The binder covers a mixed surface on its target, a DUF1653 domain-containing protein from Candidatus Falkowbacteria: helices bearing both nonpolar and charged side chains, along with neighbouring strands and loops. Every structure and every effect on binding described here is computed, not measured.

Target sequence: MSQPLKLGKYHHYKGKEYDVIGFARHSETLEEMVVYRALYNDDRFGPEALWVRPQSLFLSNVIVDGRAIPRFKYIPKLYVGCSLTQAPSEFRAQVESFKNSLRADYDILDFVGLVAGTDTDVFLHDTDCVRSCDLFVAICDYPAIGLGYELGVALEMGKPVIALARHAACVSRLVLGINKPNFHFYRYTELFETLSVIANEIAAEK

Starting design, a 68-residue minibinder: MERALLVVYPRLGRLVAEIRFPSGRRIRRSYPASMSAKAVARALKREFREEGVELLTSEEAFELYRRR

Predicted structure:
């Protein structure tokens, strides 16, 4: 079954990418329309060209090499949370590399609050990431009160959550005791093995 | 001086650089996959500094926070 139409990034079957920014109704025909922006510089129409298309056509399939594939394939939004203050620098670098591997398939909602300047800006940015994500990936190897807050927000909103920790990590019993259908906890030997856990969770949500 | 997050990563056979502002604005640049991520980052930092924007990686942003 096709997914509901979402705001966010889409991969067009011809290879270009777009950001769906809104929906509209054609004032004369009453046809439902998708409003989207190019994520590339068009030689004719410039950077960030704005387009509109009937919703039914946007969500349709096309035949490529005998296979039906989506005309526009949604790119899921992931928020990856991890301790900044308690995690050693080597682990933080590993997490950044892990996020780069995820960027091959997903839109990673980065922690931009550190560049914003005020503590309120950090709060607003981080909670916006939790609120707008399709999957919250919580790296629980090191304690972080902020990560715990984000977990609470995600769980109360019914967001899918995957919490990760290496086998030896001491994870709060409050986290280990979570018994909600939208929460899954996995222990890993190598962080990068969890790329498949994430992919399976996203496939299951279709 | 305005600050923005810089992320450089491979995607779809190219090297992609994204500049992410706290406002939610994103600027995306694309380069041949053979280019050095460090060289791309250095060039972008110079370019944006001339326009009043300091580009920081996640680690650089954290280091500035930790020092205050």
């Amino acid at each position: 079954m096709s997914q509901p139409l979402k705001l966010g990034k889409y991969h067009h079957y011809k290879g270009k990418e777009y950001d769906v920014i809104g929906f509209a109704r054609h004032s004369e025909t009453l046809e439902e329309m998708v409003v989207y922006r190019a994520l590339y510089n068009d030689d004719r129409f410039g950077p960030e060209a704005l387009w509109v298309r009937p919703q039914s056509l946007f969500l349709s399939n096309v035949i490529v090499d005998g296979r039906a594939i989506p005309r526009f394939k949604y790119i899921p939004k992931l928020y990856v949370g991890c301790s900044l203050t308690q995690a050693p620098s080597e682990f933080r670098a590993q997490v950044e590399s892990f996020k780069n591997s995820l960027r091959a398939d997903y839109d990673i909602l980065d922690f931009v609050g550190l560049v914003a300047g005020t503590d309120t800006d950090v709060f607003l940015h981080d909670t916006d990431c939790v609120r707008s994500c399709d999957l919250f990936v919580a790296i629980c190897d090191y304690p972080a009160i902020g990560l715990g807050y984000e977990l609470g927000v995600a769980l109360e909103m019914g967001k899918p959550v995957i919490a990760l920790a290496r086998h030896a990590a001491c994870v709060s019993r409050l986290v280990l005791g979570i018994n909600k259908p939208n929460f899954h906890f996995y222990r890993y030997t190598e962080l990068f093995e969890t790329l498949s856990v994430i992919a399976n969770e996203i496939a299951a949500e279709k | 001086m305005e600050r923005a997050l810089l992320v450089v990563y491979p995607r779809l056979g190219r090297l992609v650089a994204e500049i992410r502002f706290p406002s939610g604005r994103r600027i995306r640049r694309s380069y041949p996959a053979s280019m050095s991520a460090k060289a791309v980052a250095r060039a972008l930092k110079r370019e944006f500094r001339e326009e009043g924007v300091e580009l920081l990686t996640s680690e650089e942003a954290f280091e500035l926070y930790r020092r205050r």

Each step makes its mutations in the binder, always on the best design so far, and they are carried forward only if the result scores higher.

What does Ser23→Asp + Arg68→Lys do to the starting design? It scores about the same, so neither mutation is kept. Both lie in loops: position 23 has no lasting contact with either side chain, and position 68 gives up only a faint touch on target Asp119.

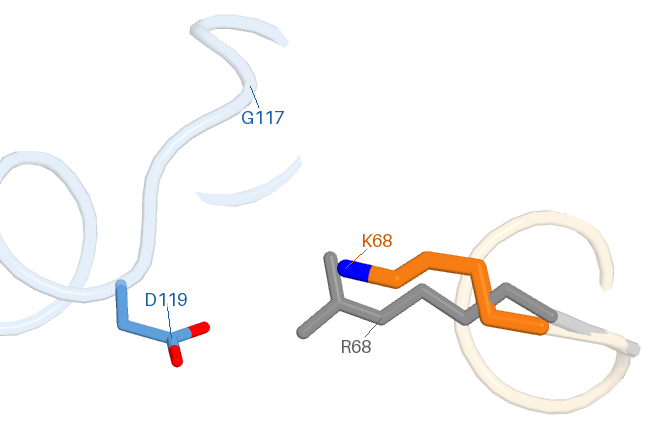
Arg68→Lys near target Gly117 and Asp119, with the old side chain gray, the new one orange and target residues blue. Each close-up shows one of several predicted models, with close polar atoms joined by dashes; the text goes by what most predictions agree on, which may be fewer bonds.

How does Leu12→Arg + Arg20→Lys fare? It is predicted to strengthen binding and becomes the best design so far. In a binder loop, Leu12 only grazes target His11, whereas arginine lies against it and forms a hydrogen bond. On the second strand, binder Lys20 keeps the salt bridge to target Asp110 and the hydrogen bond to the backbone of target Ile108, while sitting less close to the positive target Lys9 and Arg103. Either the added bond or reduced repulsion could explain the gain.

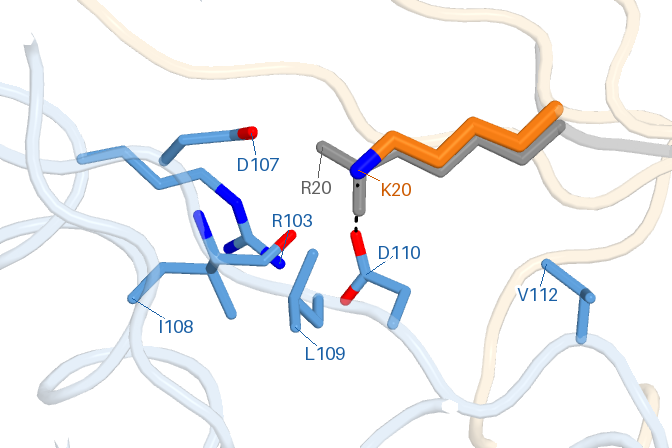
Arg20→Lys beside target Arg103, Ile108 and Asp110.

What follows from Ala4→Met + Glu59→Ser? The pair scores below the best design so far and is dropped. Position 4 hardly reaches target Val115 with either side chain. On the binder's second helix, serine loses glutamate's salt bridge to target Arg92, the likelier source of the cost.

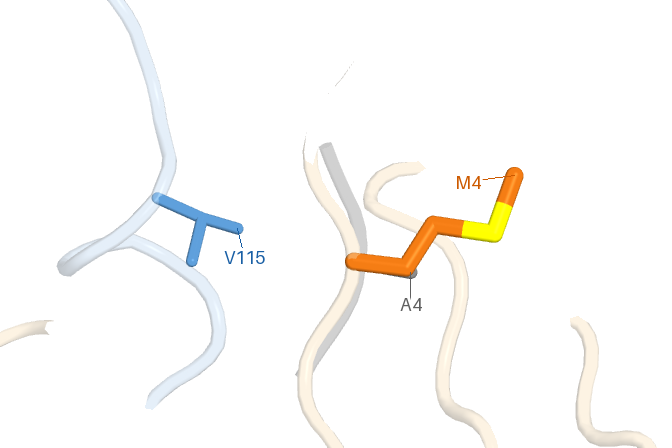
Ala4→Met near target Val115.

Where does Arg12→Lys + Leu56→Phe land? It comes out level and is not adopted. Binder Lys12 trades the contacts with target His11 for a salt bridge to target Glu17. On the fourth strand, phenylalanine rests on target Val115 as leucine does.

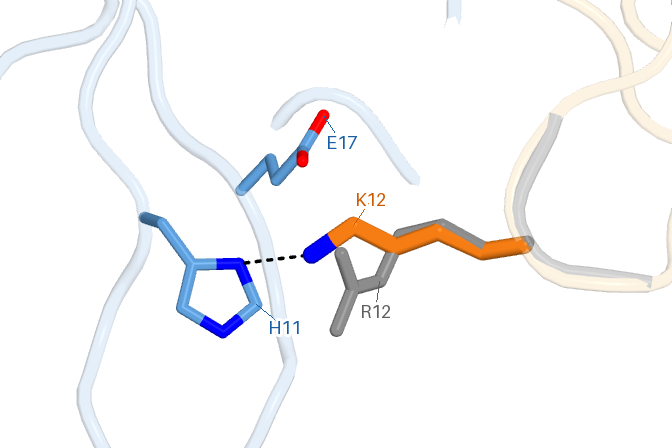
Arg12→Lys with target His11 and Glu17.

What is the effect of Leu5→Gln + Tyr9→Leu? It is predicted to weaken binding greatly and is discarded. On the binder's first strand, Gln5 still touches target Val112 but hydrogen-bonds to target Asp110 instead of packing against it, while Leu9 loses tyrosine's contact with target Arg103. The binder shifts, and its Arg11 and Arg12 lose polar contacts, which suggests that this strand's packing helps seat it.

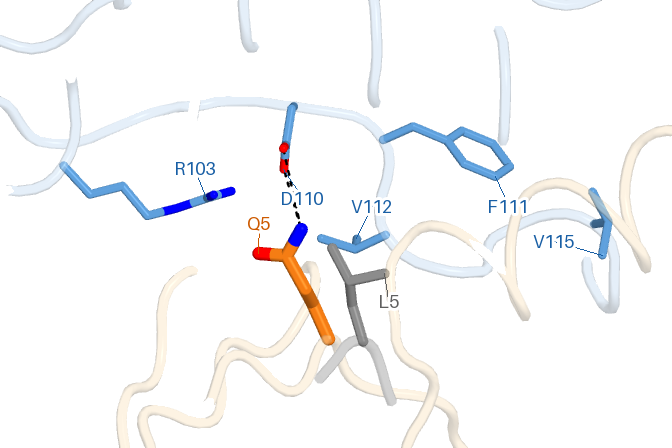
Leu5→Gln among target Arg103, Asp110, Val112 and Val115.

How does Arg3→Ala + Tyr65→Arg compare? The prediction hardly moves, and the best design so far stands. Binder Ala3 loses most of arginine's contact with target Val115, while binder Arg65 leans on target Leu114 as tyrosine does, presumably through its long hydrocarbon stem.

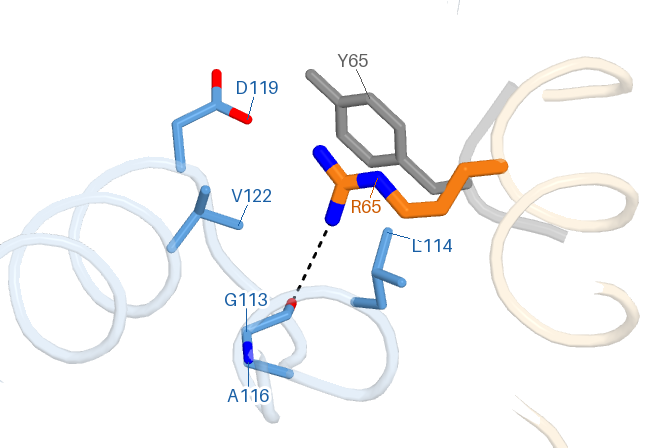
Tyr65→Arg near target Leu114, Asp119 and Val122.

What happens with Arg12→Thr + Glu63→Thr? It scores about the same and is set aside. Binder Thr12 loses the hydrogen bond to target His11, and binder Thr63 loses the salt bridge to target Arg92. Neither contact seems essential, which hints that Arg20→Lys mattered more in the earlier gain.

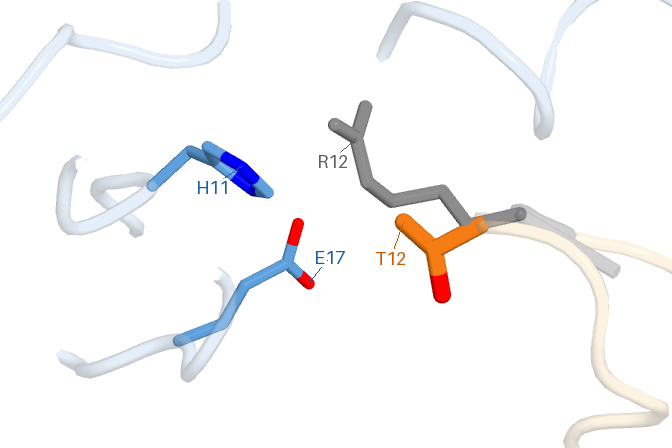
Arg12→Thr with target His11 and Glu17.

How does the design respond to Leu5→Ile + Leu56→Phe? Predicted binding is essentially unchanged, so neither is kept. Binder Ile5 sits against target Val112 and Val115, and binder Phe56 also meets target Val115. This nonpolar patch appears to accept hydrophobic side chains of different shapes.

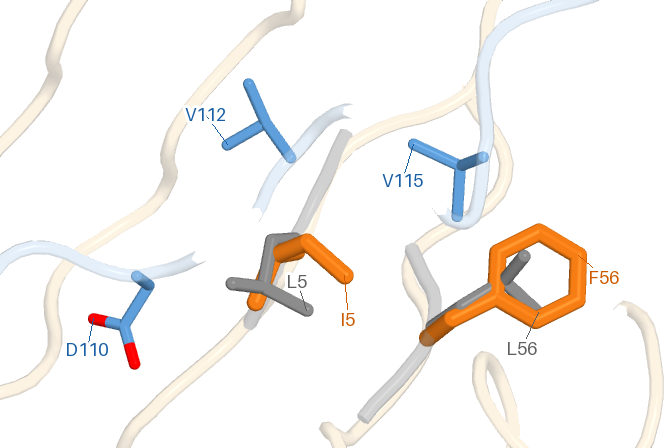
Leu5→Ile + Leu56→Phe beside target Asp110, Val112 and Val115.

What comes of Glu18→Gln + Ala61→Leu? It comes out behind in the prediction and is dropped. Neutral glutamine on the second strand loses the salt bridge to target Lys9. Leucine on the second helix presses against target Leu114 and Val115, while binder Leu56 loses its hold on that valine. Lost charge pairing, crowding or both may be responsible.

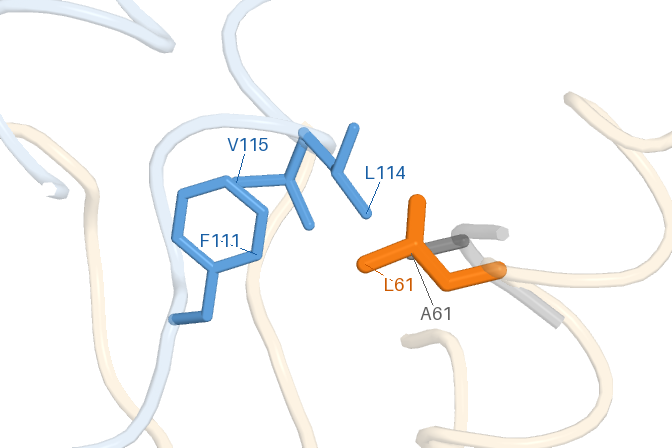
Ala61→Leu beside target Phe111, Leu114 and Val115.

How does Arg12→Lys + Phe62→Tyr score? It roughly ties with the best design so far, which stays. Binder Lys12 touches target His11 without the hydrogen bond. Binder Tyr62 still lies against target Leu84 and Arg92 and adds a hydrogen bond to that leucine's backbone, but loses contact with target Thr85.

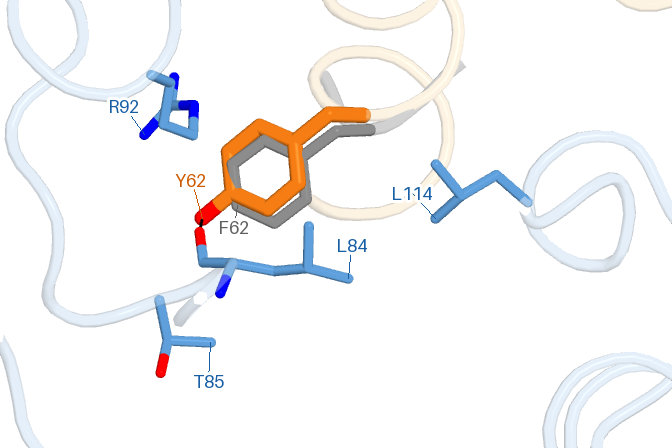
Phe62→Tyr among target Leu84, Thr85 and Arg92.

What does Leu5→Phe + Arg11→His bring? It leaves the prediction about where it is and is not carried forward. Phenylalanine preserves the packing against target Asp110 and Val112. Histidine rests on target Ala104, giving up arginine's salt bridge to target Glu17 and its hydrogen bonds to the target backbone. New contacts elsewhere, including binder Ser58 with target Glu96, may compensate.

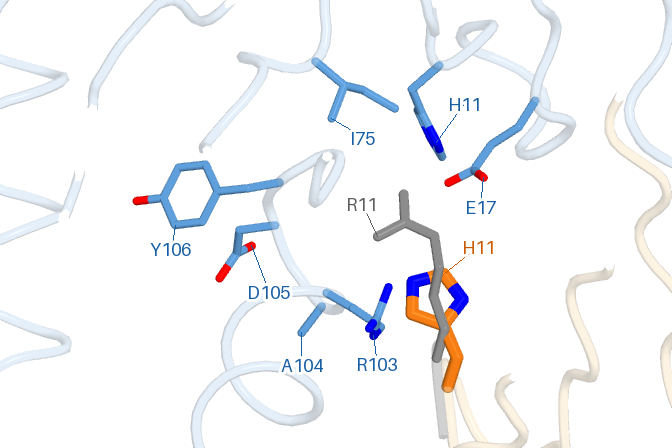
Arg11→His near target Glu17, Arg103 and Ala104.

Where does Pro10→Leu + Ser58→Pro leave the design? It comes out ahead in the prediction, and both mutations are kept. Binder Leu10 only brushes target Ala104, though neighbouring binder Arg11 now packs against that alanine. Binder Pro58 settles against target Glu96, which serine scarcely reaches. Proline often suits the start of a helix better than a strand, so either mutation may help through backbone shape.

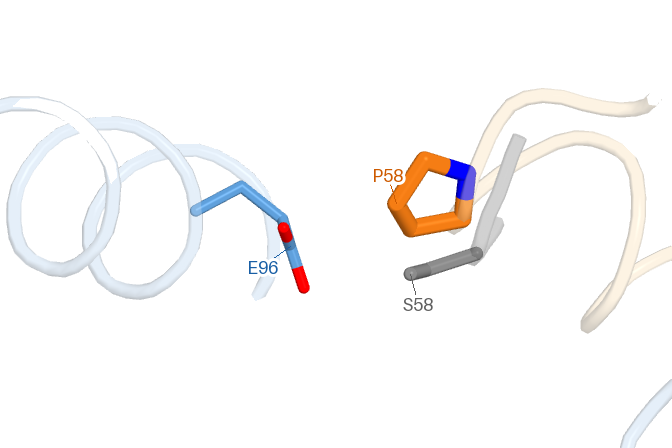
Ser58→Pro beside target Glu96.

What results from Lys20→Arg + Ala61→Leu? The pair is predicted to weaken binding and is rejected. Binder Arg20 adds a salt bridge to target Asp107 and touches target Val112, and binder Leu61 reaches target Val115 as well as Leu114. These gains do not explain the decline, although binder Phe62 loses contact with target Thr85, perhaps nudged by its bulkier neighbour.

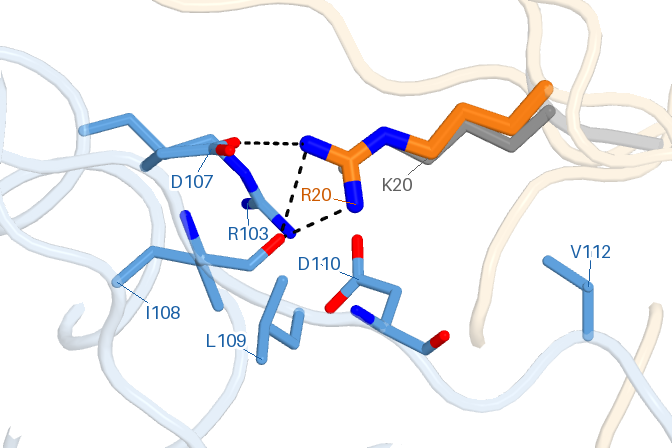
Lys20→Arg with target Arg103, Asp107, Asp110 and Val112.

How does Pro22→Leu + Arg28→Leu turn out? It scores above the best design so far and takes its place. In a binder loop, Leu22 exchanges proline's contact with target Val115 for packing against target Ala116, Asp121 and His125. On the third strand, binder Leu28 gives up a salt bridge to target Glu17 but removes a positive charge near target Lys9. The new packing plausibly helps, though this step cannot separate the mutations.

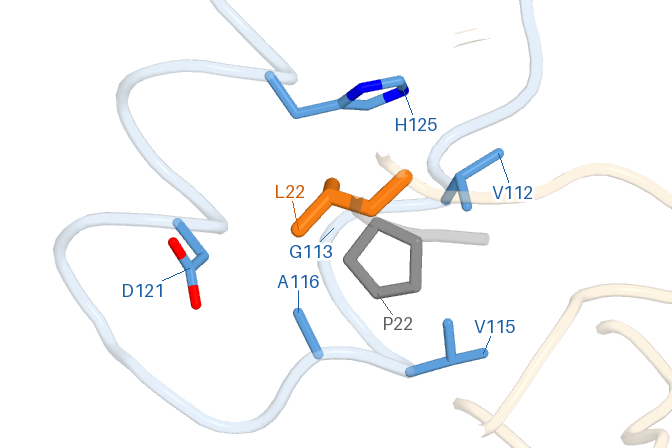
Pro22→Leu among target Val115, Ala116, Asp121 and His125.

What does Arg3→Phe + Glu59→Trp do? It comes out behind in the prediction and is not kept. Position 3 stays against target Val115. Tryptophan spreads over target Ser89, Arg92 and Ala93 but cannot form glutamate's salt bridge to the arginine. As with serine at this position, the missing negative charge is a likely cause.

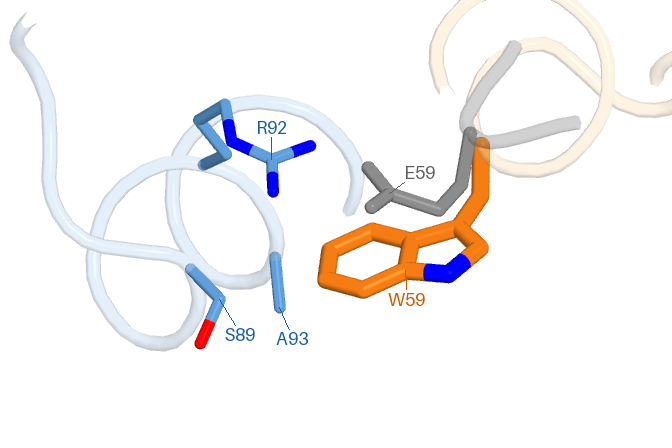
Glu59→Trp beside target Ser89, Arg92 and Ala93.

How does Leu22→Asn + Ala61→Met fare? It scores below the best design so far, which stays. Polar asparagine only skims the target, losing leucine's packing against target Ala116, Asp121 and His125. Methionine adds bulk against target Leu114 and Val115. Either mutation could account for the setback.

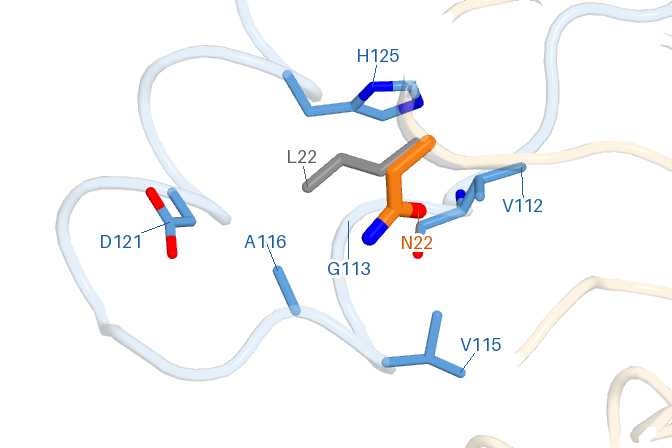
Leu22→Asn near target Ala116, Asp121 and His125.

What happens with Leu10→Met + Arg25→Lys? Predicted binding holds steady, and neither is adopted. Position 10 remains at the fringe of target Ala104. On the third strand, lysine loses arginine's salt bridge to target Glu48, apparently at little cost.

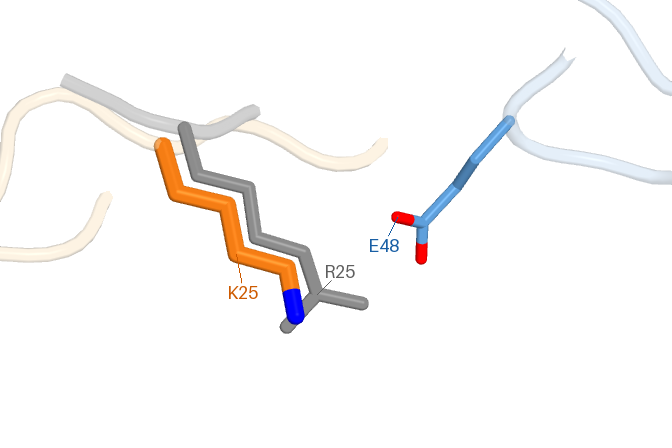
Arg25→Lys near target Glu48.

What is the effect of Val7→Asp + Tyr9→His? It scores far below the best design so far and is discarded. Binder His9 keeps contact with target Asn100 and Arg103, though with a smaller ring. Binder Asp7 gains a salt bridge to target Arg103 but lies close to the negative target Asp110. Repulsion, the cost of burying a charge or the loss of tyrosine may outweigh that bridge.

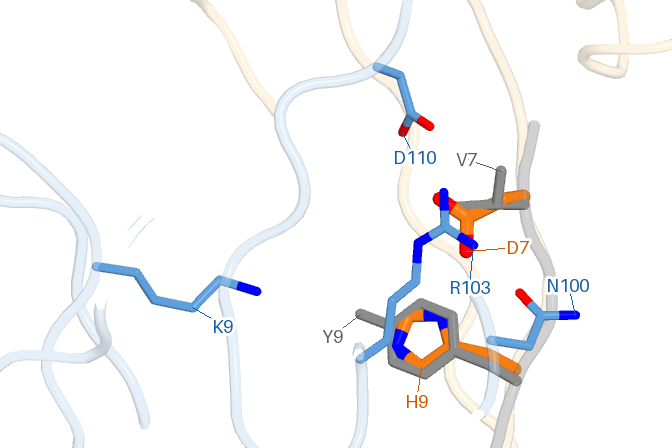
Val7→Asp + Tyr9→His with target Asn100, Arg103 and Asp110.

The best design overall carries Pro10→Leu + Leu12→Arg + Arg20→Lys + Pro22→Leu + Arg28→Leu + Ser58→Pro. It scores far above the start, and its interface is predicted with confidence.

Final sequence: MERALLVVYLRRGRLVAEIKFLSGRRILRSYPASMSAKAVARALKREFREEGVELLTPEEAFELYRRR

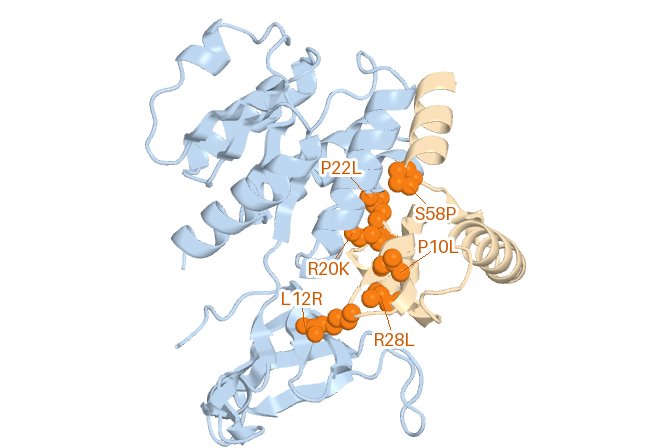
The whole final complex, with the target pale blue, the binder pale orange and side chains that differ from the start as orange spheres.

Against this target, the predictions favor an uncharged packing face on the binder's first strand: a hydrophobic residue at position 5 against target Val112 (leucine, isoleucine or phenylalanine), with binder Val7 and Tyr9 against target Arg103. They also favor leucine at binder position 22, reaching target Ala116 and His125, and lysine at position 20, paired with target Asp110. On the binder's second helix, the preferred set is Pro58 against target Glu96, Glu59 paired with target Arg92, a small Ala61, and an aromatic ring at position 62 beside target Leu84. Binder positions 11, 12, 25, 56, 63 and 65 appear more forgiving.

The predictions argue most strongly against making binder position 5 or 7 polar while replacing Tyr9. They also disfavor removing the charge at position 59, placing a small polar residue at 22 and enlarging 61, even when the larger side chain touches more of the target. Because the mutations come in pairs, each of these single-position preferences remains an inference.